Designing a helical minibinder against FliJ

A lone tryptophan, flanked by phenylalanines, sits at one end of a long helical site on the flagellar protein FliJ from Lancefieldella rimae. Our binder, 63 residues long, lays two helices along this site. All structures here are computed, and every verdict on binding comes from prediction rather than measurement.

Target: MSRQTPNTIEELRSAYLKRTGELTDQKQAVQKLKAFWEDFLTQASRISAQTEDDLLFSMGQLEGDDLARLKGVLADVVDARVETRNLIMREIEEAQEEETRLHKRIEELDEEYAYERKRLQMLYEGQKE

Starting binder: MSKKIRKALKKIAKKLRKKSKELEEIFEDGTDDEEVKEIGEDIMEQIEELFQVILDSFDDDDD

Predicted structure:
Amino acid sequence: MSRQTPNTIEELRSAYLKRTGELTDQKQAVQKLKAFWEDFLTQASRISAQTEDDLLFSMGQLEGDDLARLKGVLADVVDARVETRNLIMREIEEAQEEETRLHKRIEELDEEYAYERKRLQMLYEGQKE
Amino acid sequence: MSKKIRKALKKIAKKLRKKSKELEEIFEDGTDDEEVKEIGEDIMEQIEELFQVILDSFDDDDD
């Protein structure tokens, strides 16, 4: 039994499983964060849409200075919606990019493990007492 | 959660709450129609709901 082959293959597998497990956990955390922001944006968008519709309807019921002030409030609500959407869309995009990076790193580790395991197996099979 | 986005969302929430107070004045002064006043109250509740969603997102770390 080669001292290098059985222990080295097991050490390689253990290190691989540990590292891919860490990356998988990080990927899952990023996926949960992305889903959180997507749900937040959906809820905020629904509330904002209803608010803006109600403001538009109310503008037909007011005149003069009150109508002008209500138009100002509507503009500010729209600005807040756009600013909130932009902030959250950036967070979602960053999370997606990180998820992609982690997925690619896992694939690279899978390939490295497959290559290195094959190389160590060939060394073990080629060794003689 | 990022402190930068937390601060930005809180600033937006404070601005919206200020507009809710302005809306209260507009509807109090601008109409005697109870249906329109009820819509104004609904708007103020919607803004408060949005404000609360923002606050709930950050209760864990932002006291």

Replacements are always in the binder, and each design is compared with the parent sequence, the best one so far.

We begin with L16K and F27W. Binder Leu16 rests on target Val77 and Ala80, and binder Phe27 on target Ser58 and Leu70. The pair is predicted to weaken binding greatly, and no reliable complex emerges. A charge in a nonpolar patch or an oversized ring could be responsible.

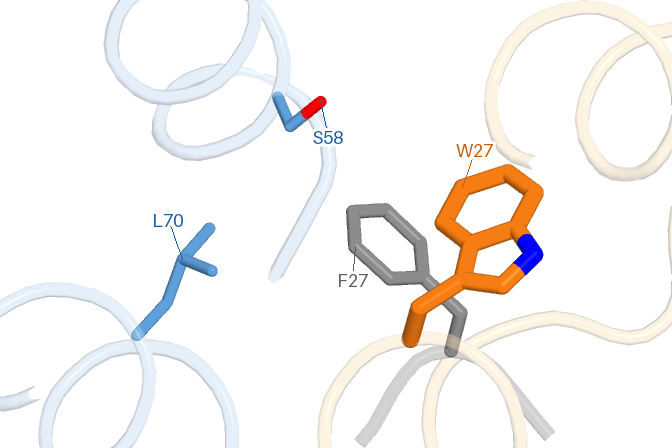
F27W overlaid on the parent's pose near target Ser58 and Leu70, with the old side chain gray, the new one orange and target residues blue. In every panel, a dashed line is a polar contact in that particular model; the text follows the consensus of the predictions, so the two can differ.

Next come I5D and L23R. Binder Ile5 lies against target Trp37, Leu87 and Glu91, while binder Leu23 meets target Val73. Predicted affinity falls sharply, leaving the pose uncertain. Both replacements put charges on greasy surfaces, where shedding water is probably too costly.

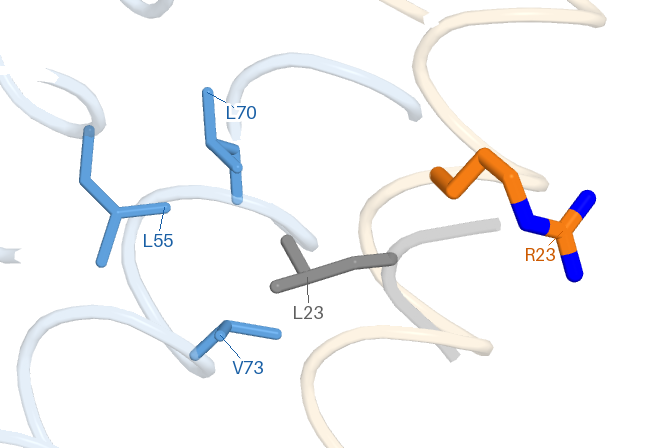
L23R overlaid on the parent's pose near target Leu55, Leu70 and Val73.

I12V shortens a side chain touching target Ala80, Glu83 and Thr84, and V36N alters one touching target Gln61. This design is predicted to be very harmful. It has no dependable pose to inspect, but lost nonpolar packing is a plausible cause.

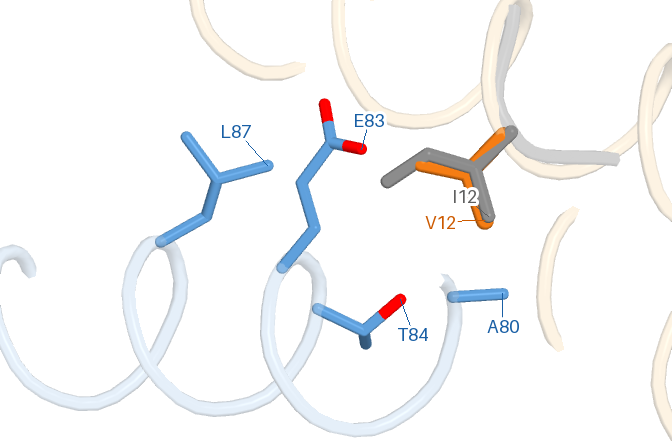
I12V with target Ala80, Glu83, Thr84 and Leu87.

K19T and E25R replace the binder's salt-bridge partners for target Asp76 and Arg69, respectively. They are predicted to diminish binding. Both bridges vanish: the threonine touches target Val73 instead, and the new arginine only grazes Arg69, whose positive charge may repel it.

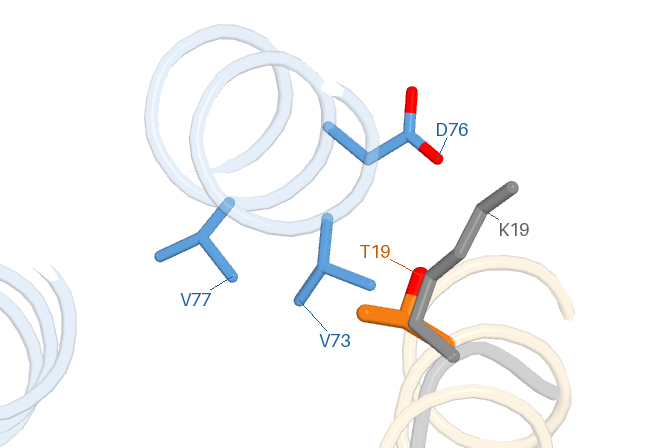
K19T with target Val73, Asp76 and Val77.

Now consider A8Y, E22Q and I39H. The old residues contact target Leu87, Val73, and the Asp54 and Phe57 pair, respectively. Predicted affinity falls. The new side chains keep those partners except Asp54, so the contacts offer little explanation.

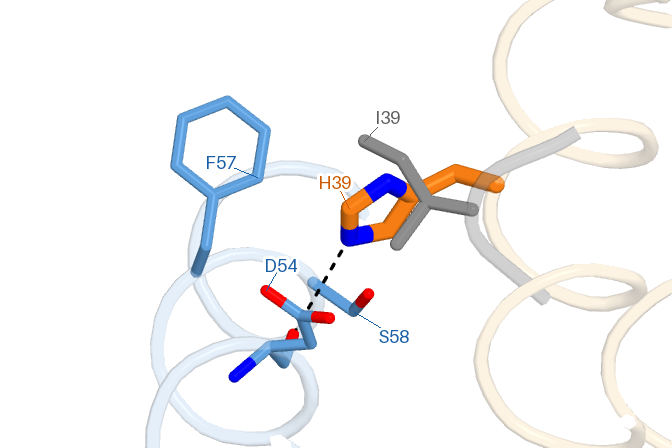
I39H with target Asp54, Phe57 and Ser58.

The next design combines K19G, I43A and V53L. Binder Lys19 pairs with target Asp76, binder Ile43 meets target Asp54 and Leu55, and binder Val53 touches target Phe40. The combination is predicted to strengthen binding and becomes the parent sequence. Gly19 gives up the salt bridge and Ala43 keeps only Leu55, but Leu53 spans target Phe40, Gln43 and Ala44. Elsewhere, the binder gains contacts with target Leu62 and Leu70 and loses some with Trp37 and Phe40. A longer leucine and a smaller alanine may let the helices settle differently, though no replacement is tested alone.

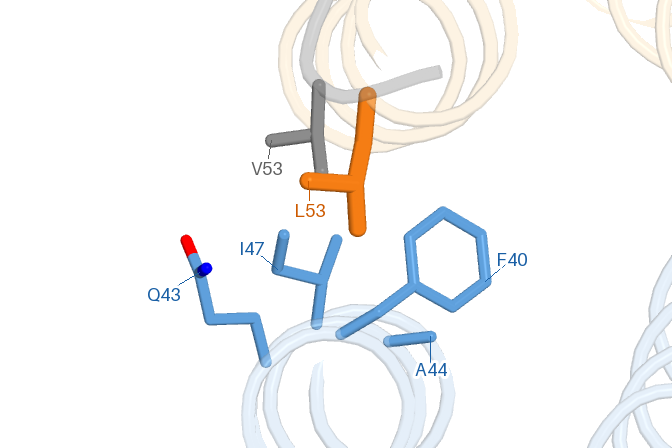
V53L with target Phe40, Gln43, Ala44 and Ile47.

I5L and I39Q follow. In this parent, binder Ile5 reaches only target Glu91, and binder Ile39 contacts target Asp54 and Phe57. The design is predicted to boost binding, and both replacements are carried forward. Gln39 keeps only Phe57, while Leu5 recovers target Trp37 and Leu87. Restored hydrophobic packing around the tryptophan is the likelier source of the gain.

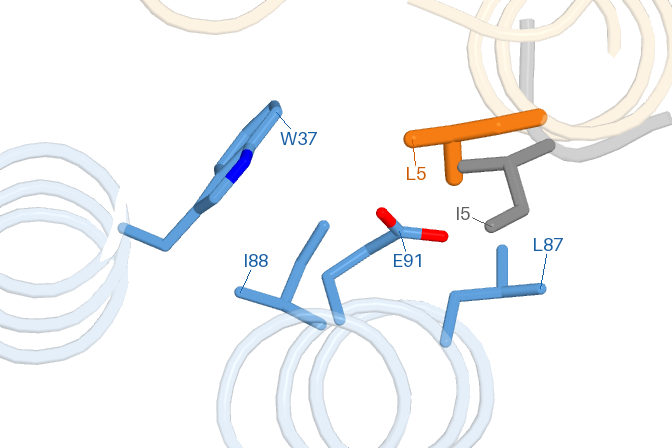
I5L with target Trp37, Leu87, Ile88 and Glu91.

Take E22V with A43S. Binder Glu22 now forms a salt bridge with target Arg69 and touches Val73, while binder Ala43 rests on target Leu55. The pair is predicted to be harmful. Val22 contacts both partners but cannot pair charges, and Ser43 only brushes target Thr51, Asp54 and Leu55. Either the missing bridge or a poorly accommodated hydroxyl could explain the loss.

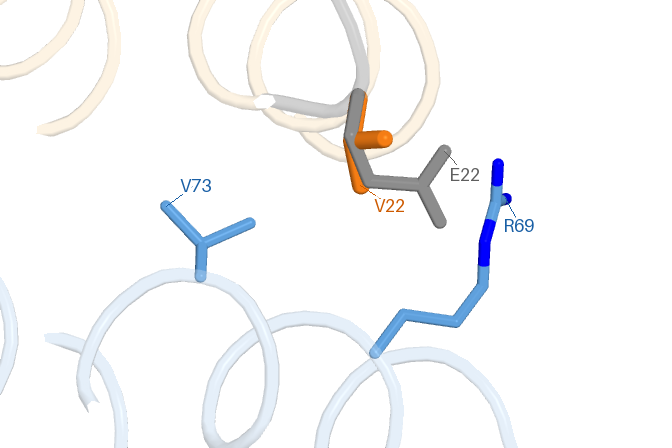
E22V with target Arg69 and Val73.

I26R and F27I change neighbors at the end of the binder's first helix. Ile26 contacts target Asp66, Arg69 and Leu70, and Phe27 contacts target Ser58, Leu62 and Leu70. Predicted affinity falls steeply, and no trustworthy pose remains. Arginine brings a like charge toward Arg69, and isoleucine may not fill the space the ring occupied.

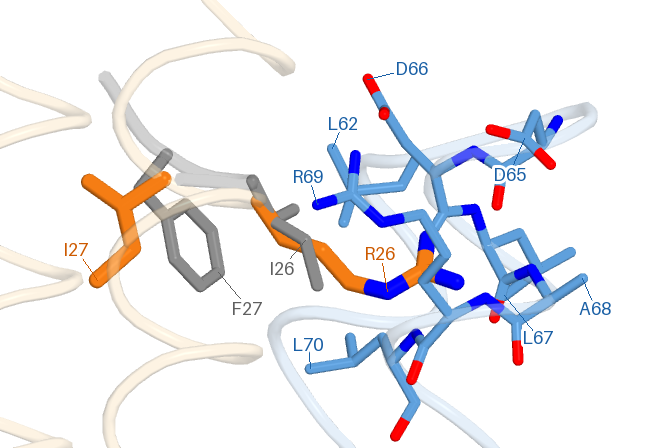
I26R and F27I overlaid on the parent's pose near target Leu62, Asp66, Arg69 and Leu70.

In the second helix, L50V alters a contact with target Ala44 and Ile47, and I54L alters a faint one with target Phe40. This design is predicted to weaken binding severely. Leu54 now lies against Phe40, but Val50 loses Ala44, and binder Ser57 loses Phe40. Valine may be too short here, and its branching also suits a helix less well.

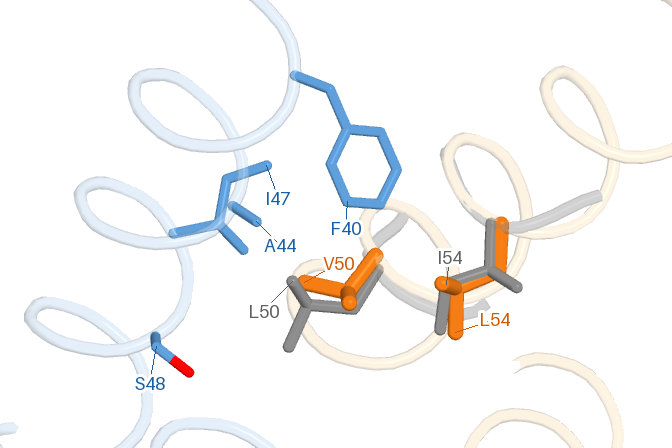
L50V and I54L with target Phe40, Ala44, Ile47 and Ser48.

L50F changes the same leucine, on target Ala44 and Ile47, together with D61L, where the aspartate has no stable partner. Predicted affinity rises, making this the new parent sequence. Phe50 keeps both contacts and reaches Thr84 on the target's other helix, while Leu61 covers target Leu33, Phe36 and Trp37. Both plausibly help by burying more nonpolar surface.

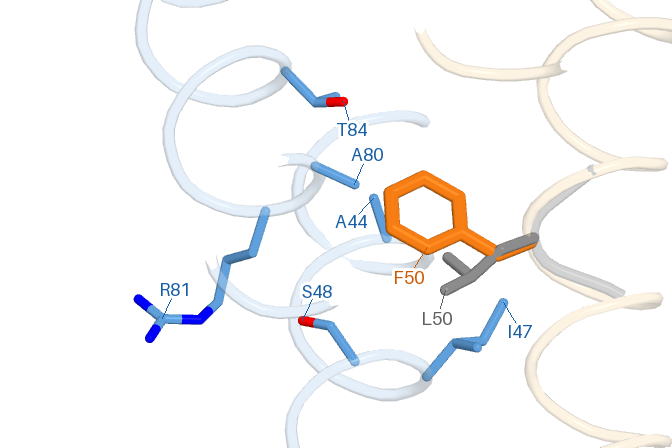
L50F with target Ala44, Ile47, Ser48, Ala80, Arg81 and Thr84.

Next are K15E, E35F and S57V. Binder Lys15 touches target Asp76 and pairs with Glu83, binder Glu35 lies on target Phe57, and binder Ser57 meets target Phe36, Trp37 and Phe40. The set is predicted to be harmless but no better, so the parent stays. Phe35 and Val57 keep the same partners, while Glu15 loses the bridge and sits near the like charge of Asp76. The effects may be small or may cancel.

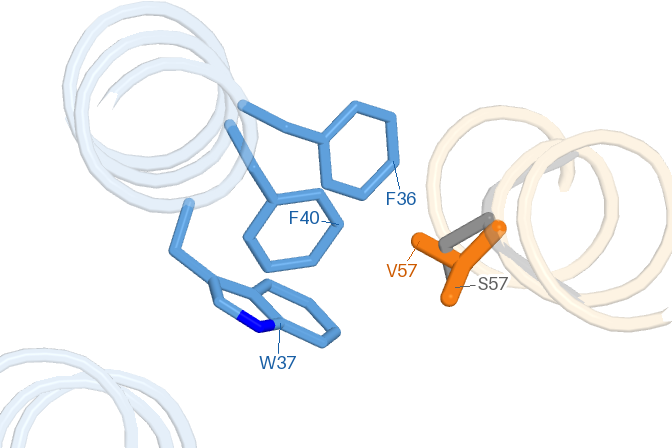
S57V with target Phe36, Trp37 and Phe40.

L5V shortens the residue on target Trp37, Leu87 and Glu91, and E49I replaces one that touches target Ile47 and pairs with Arg46. Predicted affinity holds about level, and neither is kept. Val5 retains its partners, and Ile49 keeps only Ile47. Binder Gln46 loses its hydrogen bonds to target Thr51 and Asp54, perhaps offset by new packing of binder Leu9 on target Trp37 and Leu87.

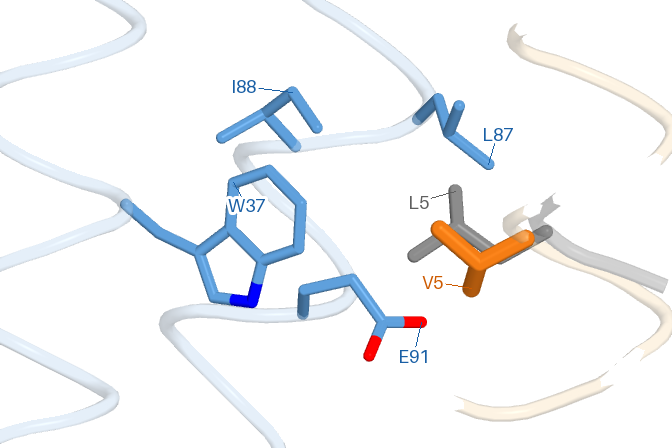
L5V with target Trp37, Leu87, Ile88 and Glu91.

With E25N and E35D, the old glutamates pair with target Arg69 and lie on target Phe57, respectively. The design is predicted to leave binding essentially unchanged and is set aside. Asn25 hardly reaches Arg69, and Asp35 has no lasting contact. Both original contacts seem dispensable, perhaps in part because binder Glu22 can also pair with Arg69.

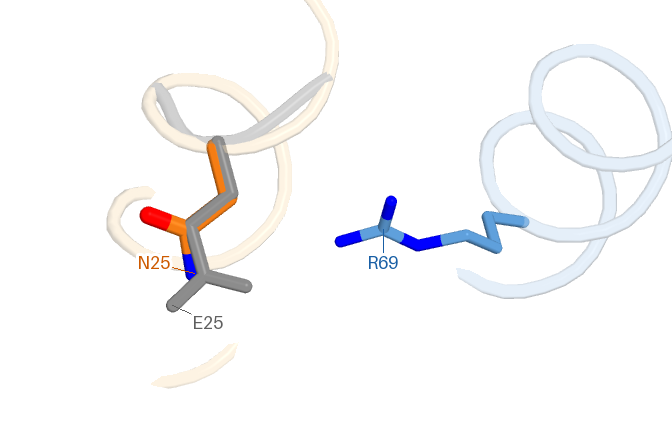
E25N with target Arg69.

Consider L16V, E35V and F50M. Binder Leu16 touches target Ala80, binder Glu35 touches target Phe57, and binder Phe50 spans target Ala44, Ile47 and Thr84. Together they are predicted to diminish binding. Val16 scarcely reaches Ala80, Val35 loses Phe57, and Met50 loses Thr84. Since the Phe57 contact was just given up without apparent cost, thinner packing at positions 16 and 50 is the likelier cause.

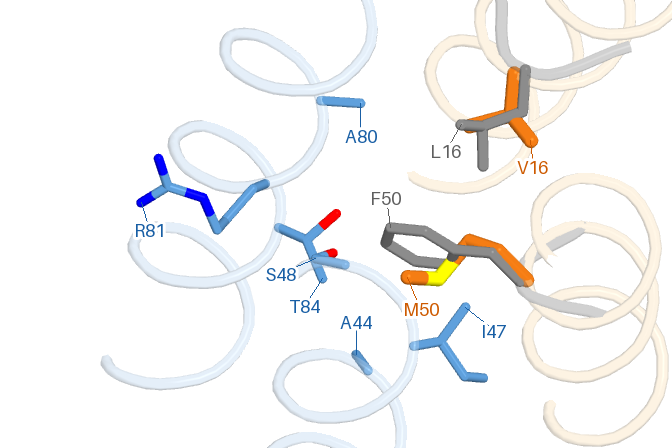
F50M and L16V with target Ala44, Ile47, Ala80 and Thr84.

L5H and L53D replace the leucine on target Trp37, Leu87 and Glu91 and the leucine on target Phe40, Gln43 and Ala44. Predicted affinity falls a long way. His5 touches target Leu87 and Arg90 and hydrogen bonds to Glu91 but leaves Trp37, and Asp53 makes no stable contact. The hydrogen bond apparently cannot repay the lost cover over the aromatic rings.

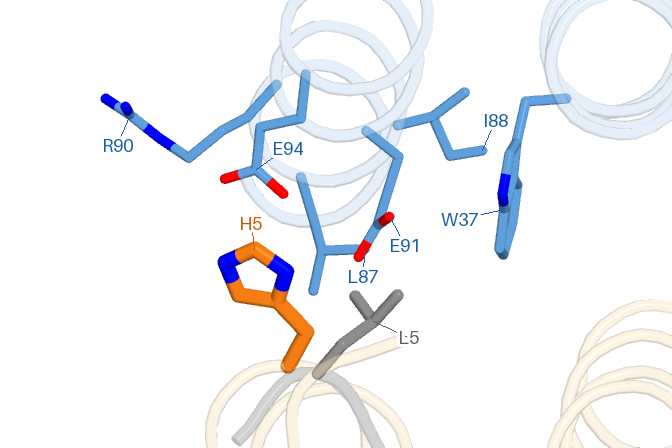
L5H with target Trp37, Leu87, Arg90 and Glu91.

The best design is therefore the one that introduces L50F and D61L, and it also carries I5L, K19G, I39Q, I43A and V53L. It is predicted to bind far more strongly than the starting binder, with a confidently modelled interface.

Final binder: MSKKLRKALKKIAKKLRKGSKELEEIFEDGTDDEEVKEQGEDAMEQIEEFFQLILDSFDDLDD

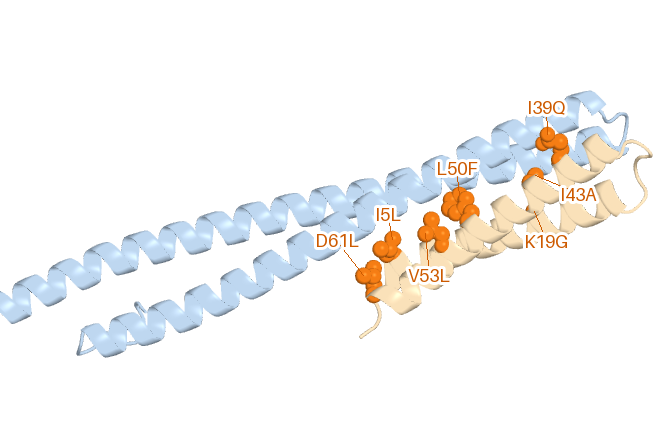
The final complex, with the target pale blue, the binder pale orange and side chains that differ from the start as orange spheres.

The predictions favor a long nonpolar stripe on the binder, although grouped replacements leave each position's share uncertain. Around target Phe36, Trp37 and Phe40, they favor leucines at binder positions 5, 53 and 61, with valine tolerated at 5. In the middle, they favor a large hydrophobic residue such as Phe50, spanning target Ala44 and Thr84, along with binder Ile12 and Leu16 and a small alanine at 43. Toward target Leu62, Leu70 and Val73, they favor keeping binder Leu23, Ile26 and Phe27.

Salt bridges appear secondary, though binder Glu22 opposite target Arg69 seems worth keeping. The predictions argue against charged or polar residues at these hydrophobic positions, against shortening the side chains at 12, 16 and 50, and against arginine facing target Arg69.